# Fitting a minibinder to an IraD/Gp25-like protein

A methionine sits on a helix of the target, offering a flexible, oily side chain close to an arginine and a glutamate. The target is an IraD/Gp25-like domain-containing protein from Asticcacaulis, and a 64-residue minibinder faces it mainly with its first and third helices. Every structure and outcome here is computed, and none comes from an experiment.

Target sequence: MTGMNRNTGAPISGIDQIIQDIGDVLTTPRGSRVMRRDYGSDLPDLVGRPQNRETAMLLVAASAGAITRWIRKVRVLRCQPTFSADGRGTLTLDVLPLGIVNAQPVNLTIPF

Starting binder: DEEISEEIFDEMEDVLIEFAQSIKEDDGASISEYIKKLKKKLSKLPKSPEGLRLVNAIIKYLKR

Backbone model:
Amino acid sequence: MTGMNRNTGAPISGIDQIIQDIGDVLTTPRGSRVMRRDYGSDLPDLVGRPQNRETAMLLVAASAGAITRWIRKVRVLRCQPTFSADGRGTLTLDVLPLGIVNAQPVNLTIPF
Amino acid sequence: DEEISEEIFDEMEDVLIEFAQSIKEDDGASISEYIKKLKKKLSKLPKSPEGLRLVNAIIKYLKR
């Protein structure tokens, strides 16, 4: 599993690594990596759907599923899509780093 | 246009997250238990053709 910044090769902290990995898996369309056809998420495929609660459920399923398959260092606590009036979407995540005593949930947002 | 109430959505979000975590543990008994819970919660969705398509899509994305 990667513990380094992808662009610099420098080590990153466990939290920053988790944030980077989550963003990478969610924004990588499944099937876009030739050597890793399963890697990524269906999140990019859902962006064009009507912005309603049905699509929100699909976004939750796709995002939580992808994170749990690929980012083993976290537990997803909350996954909430929000649509803004201008048609932009944001996925708000609360994740708990695993293997850290008294870890605090990490909140992050992913535009989609 | 209120096929999915906010309360149903919140309950489903919790179930979806729990199911995703059970896959991570690679526990066959837990996965079967969460699939049963998921199907029970999904029965609260409208039984219209749109609701049935949503149920199938949810299951598809969770199992991928």
């Amino acid at each position: 599993m990667t513990g380094m910044n992808r662009n610099t090769g420098a080590p990153i902290s466990g939290i920053d690594q988790i944030i980077q990995d989550i963003g990478d898996v969610l924004t990588t369309p499944r099937g876009s990596r030739v050597m890793r056809r399963d890697y990524g998420s269906d999140l990019p495929d859902l962006v064009g759907r009507p912005q309603n609660r049905e699509t929100a459920m699909l976004l939750v399923a796709a995002s939580a599923g992808a994170i749990t398959r690929w980012i083993r260092k976290v537990r997803v606590l909350r996954c909430q899509p929000t649509f803004s009036a201008d048609g932009r979407g944001t996925l708000t995540l609360d994740v708990l780093p695993l293997g850290i005593v008294n870890a605090q949930p990490v909140n992050l947002t992913i535009p989609f | 246009d209120e096929e999915i109430s906010e309360e149903i959505f919140d309950e489903m979000e919790d179930v979806l997250i729990e199911f995703a975590q059970s896959i991570k543990e690679d526990d066959g008994a837990s996965i079967s238990e969460y699939i049963k819970k998921l199907k029970k919660k999904l029965s609260k969705l409208p039984k219209s053709p749109e609701g049935l398509r949503l149920v199938n899509a949810i299951i598809k994305y969770l199992k991928r």

Each trial makes substitutions in the current lead, the best binder so far.

## The binder's third helix and tail

What does arginine 64 to tryptophan do to binding?

Result: Little effect is predicted, and it is not kept. The binder's last residue gives up a salt bridge with target Asp42 and a hydrogen bond to Arg69, resting against Arg69 instead. It also escapes the like charge of target Arg30, so losses and gains may cancel.

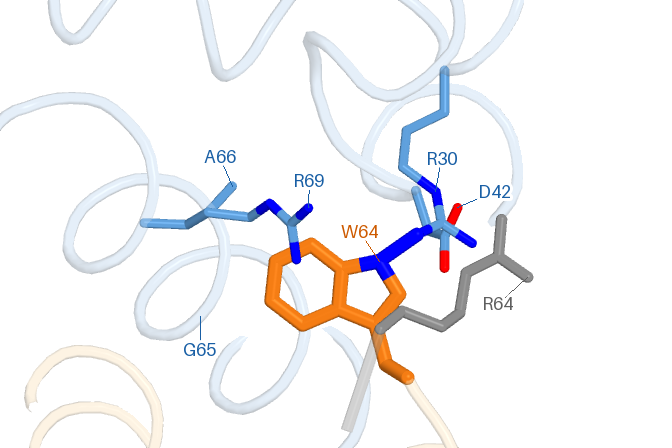
Arginine 64 (gray) to tryptophan (orange), with target residues including Arg30, Asp42 and Arg69 in blue. Only one of the repeated predictions is pictured each time, with dashes for its possible hydrogen bonds; some don't hold up in repeat predictions, and the text doesn't count them.

Is binding enhanced by lysine 63 to serine?

Result: No, predicted binding is essentially unaltered, and lysine stays. Neither residue holds a steady contact with the target. Elsewhere, binder Glu6 loses its salt bridge to target Arg53 at no evident cost.

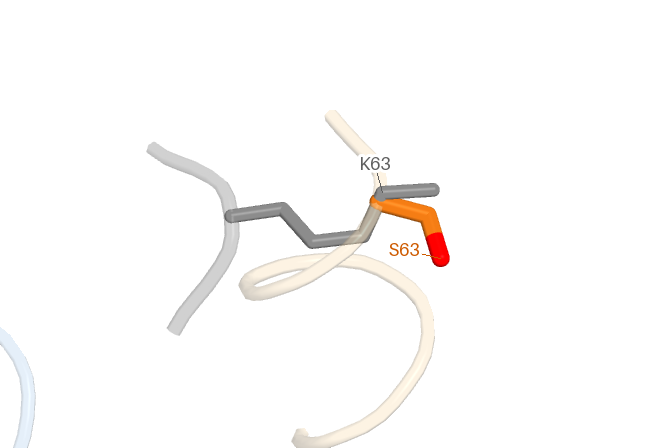
Lysine 63 to serine, with the old binder overlaid on the new pose and no target residue nearby.

Is leucine 54 to lysine deleterious to binding?

Result: Yes, it is predicted to be deleterious and is dropped. The leucine lies against target Glu54 and Leu58, whereas the variant cannot be placed reliably. Lysine could in principle pair with Glu54, but nonpolar packing probably matters more here.

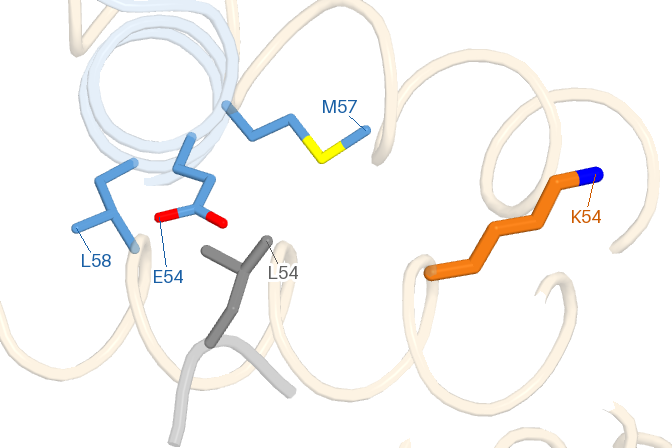
Leucine 54 to lysine, overlaid on the earlier pose beside target Glu54, Met57 and Leu58.

## Along the target's helix and neighboring strand

What does aspartate 14 to lysine do to binding?

Result: It greatly improves predicted binding and enters the current lead. Neither side chain at this first-helix position steadily touches the target. Nearby contacts shift, with binder Glu13 meeting target Met57 and binder Ile17 meeting target Cys79, while others are lost. The contacts do not clearly explain so large a gain, though lysine may ease repulsion within this very acidic helix.

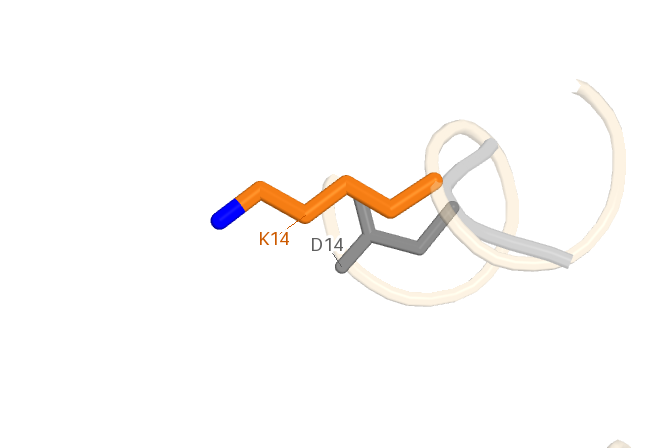
Aspartate 14 to lysine, with no target residue close enough to draw.

Is binding enhanced by isoleucine 58 to tryptophan?

Result: No, predicted binding is greatly diminished, so isoleucine remains. This third-helix residue touches target Met57, while tryptophan meets Ala61 instead, and binder Ala20 parts from target Ala64. The large ring may be too bulky for the helices to sit closely.

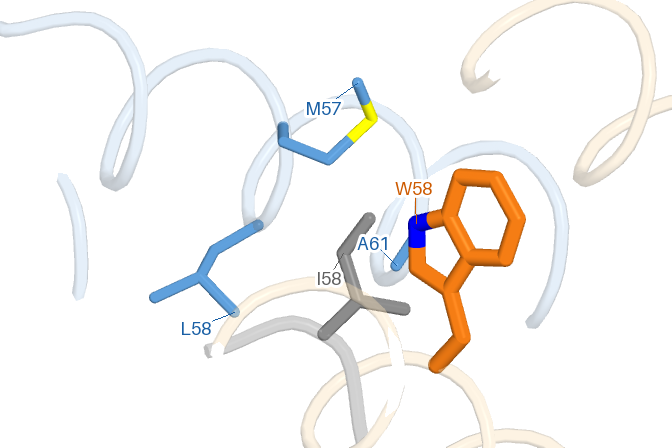
Isoleucine 58 to tryptophan, with target Met57, Leu58 and Ala61.

Is lysine 24 to glutamine deleterious to binding?

Result: No, it is predicted to be advantageous and is carried forward. Both residues reach from the first helix to target Thr68, but lysine puts a positive charge near Arg72. Glutamine hydrogen-bonds to the backbone of target Val74, and its own backbone bonds to Arg72, which also gains a salt bridge with binder Asp27. A neutral amide seems to suit this positive edge.

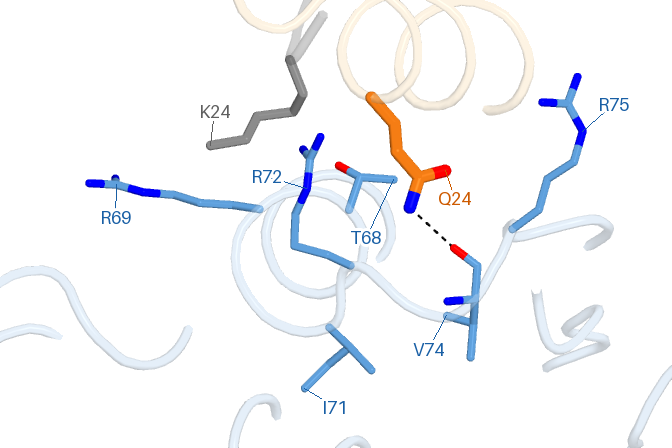
Lysine 24 to glutamine, with target Thr68, Arg72, Val74 and Arg75.

How does isoleucine 17 to tyrosine affect binding?

Result: It severely impairs predicted binding and is discarded. Isoleucine, on the first helix, nestles against target strand residues Val76, Leu77 and Cys79. No dependable pose emerges with tyrosine, perhaps because its long ring does not fit the same space.

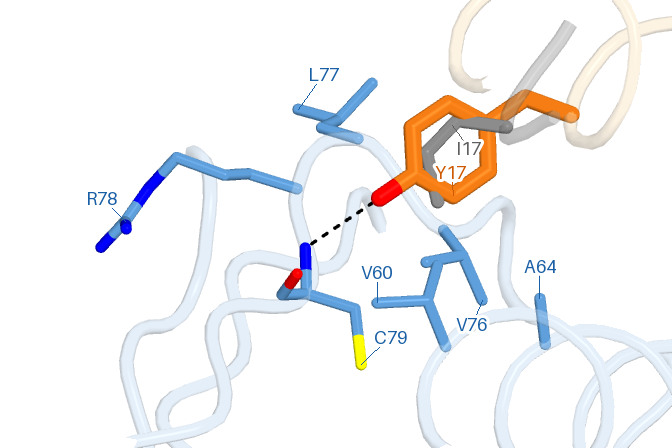
Isoleucine 17 to tyrosine, with target Val60, Val76, Leu77 and Cys79.

Is binding enhanced by glutamate 6 to lysine together with isoleucine 17 to tyrosine?

Result: No, predicted binding is greatly diminished, and neither is kept. Binder Glu6 had formed a salt bridge with target Arg53, and the variant's placement is again uncertain. Tyrosine alone already does comparable harm, so the effect of the charge reversal is unknown.

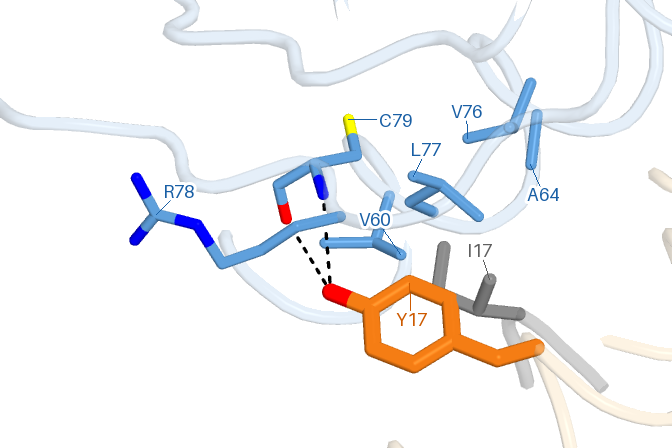
Isoleucine 17 to tyrosine in the double variant, with target Val60, Val76, Leu77 and Cys79.

## Around target Arg53 and Glu54

Is glutamate 50 to arginine, with alanine 57 to threonine, deleterious to binding?

Result: No, the pair is computed to be advantageous, and both join the current lead. On the third helix, position 50 trades a salt bridge with target Arg53 for one with Glu54. Binder position 57 shifts its contact from target Glu54 to Leu58, and binder Ile4 gains packing against target Glu54 and Met57. Charge pairing and packing may both help, but this trial cannot separate them.

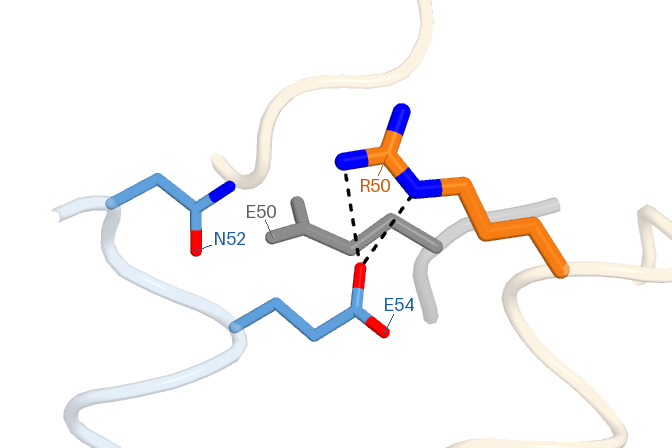
Glutamate 50 to arginine, with the old binder overlaid on the new pose near target Asn52 and Glu54.

What does glutamate 6 to glutamine do to binding?

Result: No appreciable effect is predicted, and glutamate stays. By now Glu6, early in the binder's first helix, only grazes target Arg53. Glutamine lies against that arginine and hydrogen-bonds to it, showing that an added contact need not make a better design.

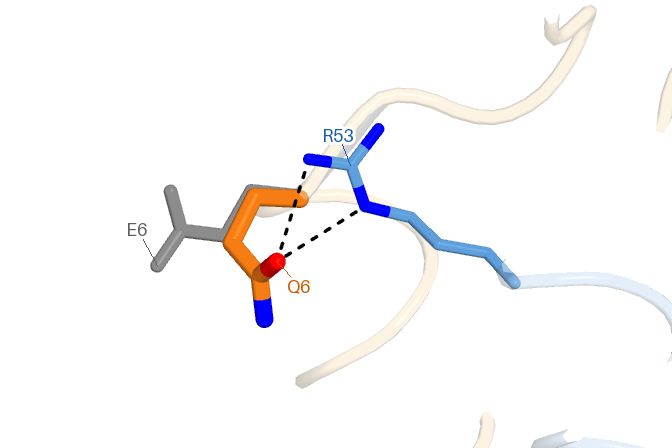
Glutamate 6 to glutamine, beside target Arg53.

Is binding enhanced by glutamate 3 to phenylalanine plus leucine 54 to tyrosine?

Result: No, modelled binding is sharply diminished, and both are dropped. In the binder's opening loop, phenylalanine reaches target Glu54, where glutamate had no lasting contact. Tyrosine keeps leucine's partners and adds target Met57 and a hydrogen bond to the Glu54 backbone. However, binder Leu45 loses target Met57, and binder Ile58 loses target Ala61. Added bulk may displace neighbors, though neither substitution can be blamed alone.

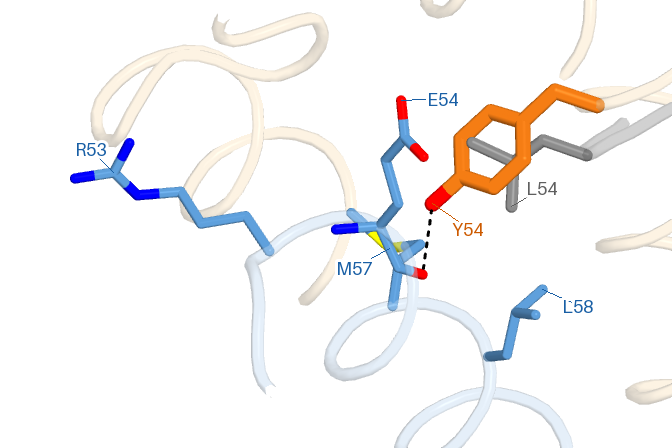
Leucine 54 to tyrosine, with target Arg53, Glu54, Met57 and Leu58.

Is glutamate 11 to lysine deleterious to binding?

Result: No, it is predicted to be neutral, and the current lead stands. Neither residue engages the target steadily. Binder Glu3 gains contact with target Arg53, while binder Ile4 loses its packing against target Glu54 and Met57. Evidently, not every acid-to-lysine change on the first helix helps.

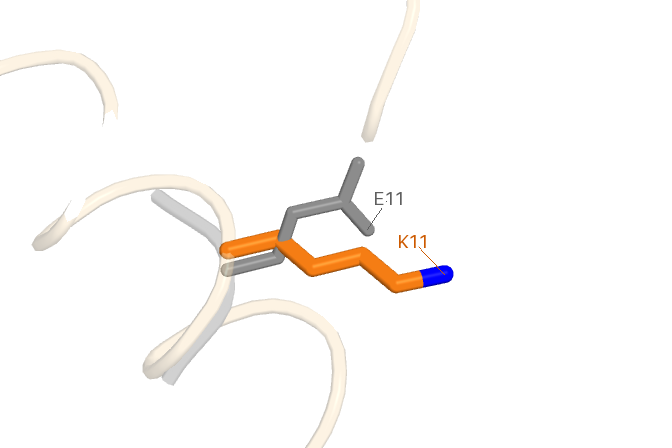
Glutamate 11 to lysine, with no target residue within drawing range.

## The polar rims and the nonpolar center

What do glutamine 21 to leucine, glutamine 24 to leucine and lysine 63 to glutamate do to binding?

Result: They severely impair predicted binding, and none is kept. The glutamines hydrogen-bond to the target backbone at Val76 and Val74, which leucine side chains cannot do, and both leucines simply rest against Arg75. Position 63 loses a faint contact with target Arg69. The missing hydrogen bonds are a plausible cause, although the substitutions are not tested separately.

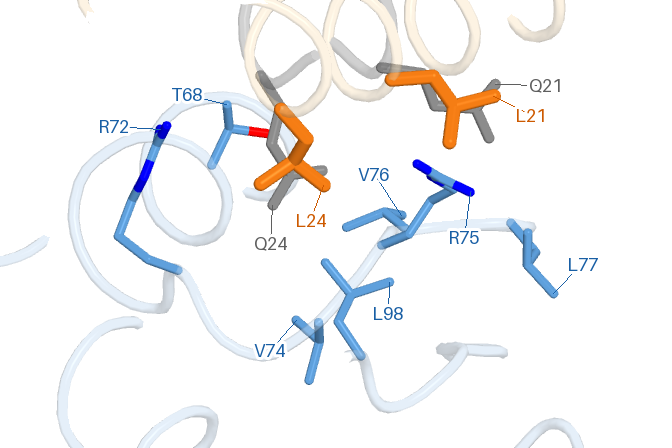
Glutamines 21 and 24 to leucine, with target Thr68, Val74, Arg75 and Val76.

Is binding enhanced by arginine 50 to glutamine?

Result: No, computed binding is greatly diminished, so arginine stays. Its salt bridge with target Glu54 disappears, and glutamine finds no stable partner. This single change suggests that the positive charge matters here.

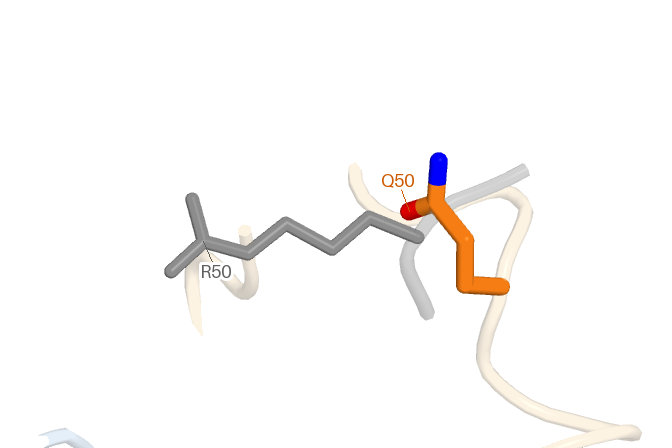
Arginine 50 to glutamine, with the old binder overlaid on the new pose and no target residue near enough to show.

Is glutamate 6 to aspartate, with tyrosine 61 to valine, deleterious to binding?

Result: Yes, the pair is predicted to be deleterious and is set aside. Aspartate turns a glancing contact with target Arg53 into a salt bridge. On the third helix, valine retains target Ala61 and Ala62 but loses the tyrosine's contacts with Asp42, Leu46 and Leu58. Valine may be too short, though its effect is not isolated.

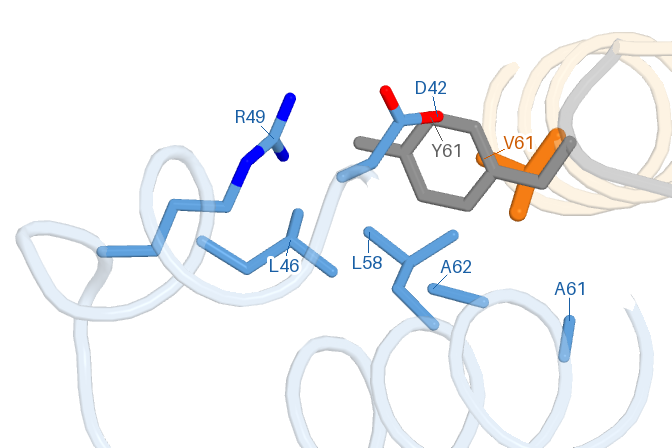
Tyrosine 61 to valine, with target Asp42, Leu46, Leu58, Ala61 and Ala62.

How do glutamate 13 to methionine, tyrosine 61 to leucine and arginine 64 to glutamine affect binding?

Result: They improve predicted binding, and all enter the current lead. Where glutamate touched target Val60, methionine also reaches Met57 and Pro81, matching a nonpolar patch. Leucine keeps the tyrosine's partners except target Leu46. Glutamine gives up the salt bridge to target Asp42 but hydrogen-bonds to both Asp42 and Arg30, without repelling the latter. Each change is chemically plausible, but the credit belongs to the group.

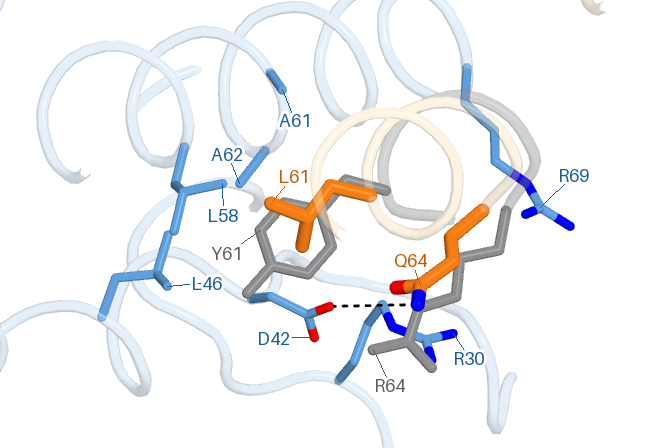
Tyrosine 61 to leucine and arginine 64 to glutamine, with target Arg30, Asp42, Leu58, Ala61 and Arg69.

Is binding enhanced by isoleucine 4 to methionine, leucine 16 to valine and isoleucine 17 to tyrosine?

Result: No, predicted binding is greatly diminished, and all are discarded. Methionine preserves the loop's contacts with target Arg53 and Met57. Valine touches target Ala61 in place of Met57 and Val60, while tyrosine leaves target Val76 for Val60, Arg78 and Cys79. Tyrosine is a likely contributor given its earlier showing, but the shorter valine may also cost something.

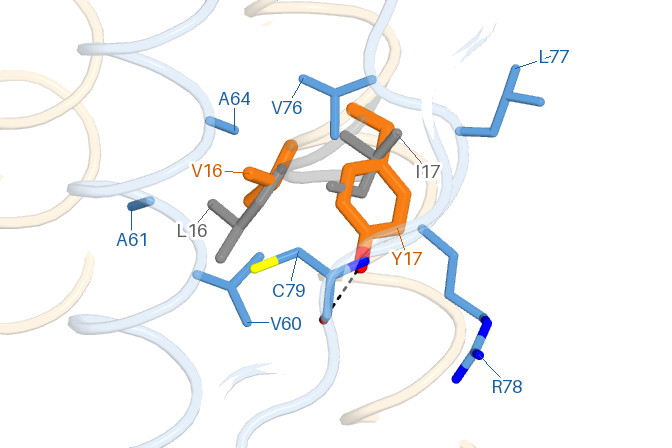
Leucine 16 to valine and isoleucine 17 to tyrosine, with target Val60, Ala61, Val76, Arg78 and Cys79.

## The whole interface

The best design carries glutamate 13 to methionine, aspartate 14 to lysine, lysine 24 to glutamine, glutamate 50 to arginine, alanine 57 to threonine, tyrosine 61 to leucine and arginine 64 to glutamine. It is predicted to bind far better than the starting binder, with a confidently modelled interface.

Final binder: DEEISEEIFDEMMKVLIEFAQSIQEDDGASISEYIKKLKKKLSKLPKSPRGLRLVNTIIKLLKQ

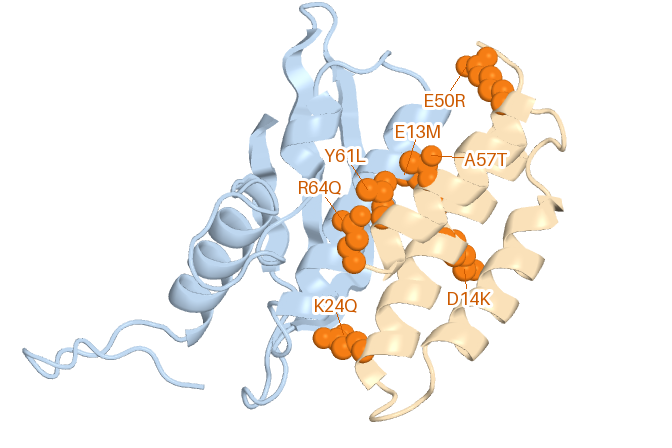
The final complex, with the target pale blue, the binder pale orange and side chains that differ from the start as orange spheres.

The predictions favor a nonpolar center, with binder Ile4, Phe9, Met12, Met13, Leu16, Leu45 and Ile58 gathered around target Met57. Medium-sized aliphatic side chains extend it: binder Leu54 and Leu61 against target Leu58, and binder Ile17 against target Val76.

At the rims, they favor binder Arg50 opposite target Glu54 and glutamines at binder positions 21 and 24 to hydrogen-bond to the target strand's backbone. Binder Gln64 appears compatible with the mixed charges of target Arg30 and Asp42, and binder Lys14 is strongly favored despite making no steady contact.

The predictions argue against large aromatic rings at binder positions 17 and 58, lysine at 24 or 54, and loss of the positive charge at 50. With less certainty, because these came alongside other substitutions, they also disfavor tyrosine at 54, valine at 16 or 61, and leucines at 21 and 24.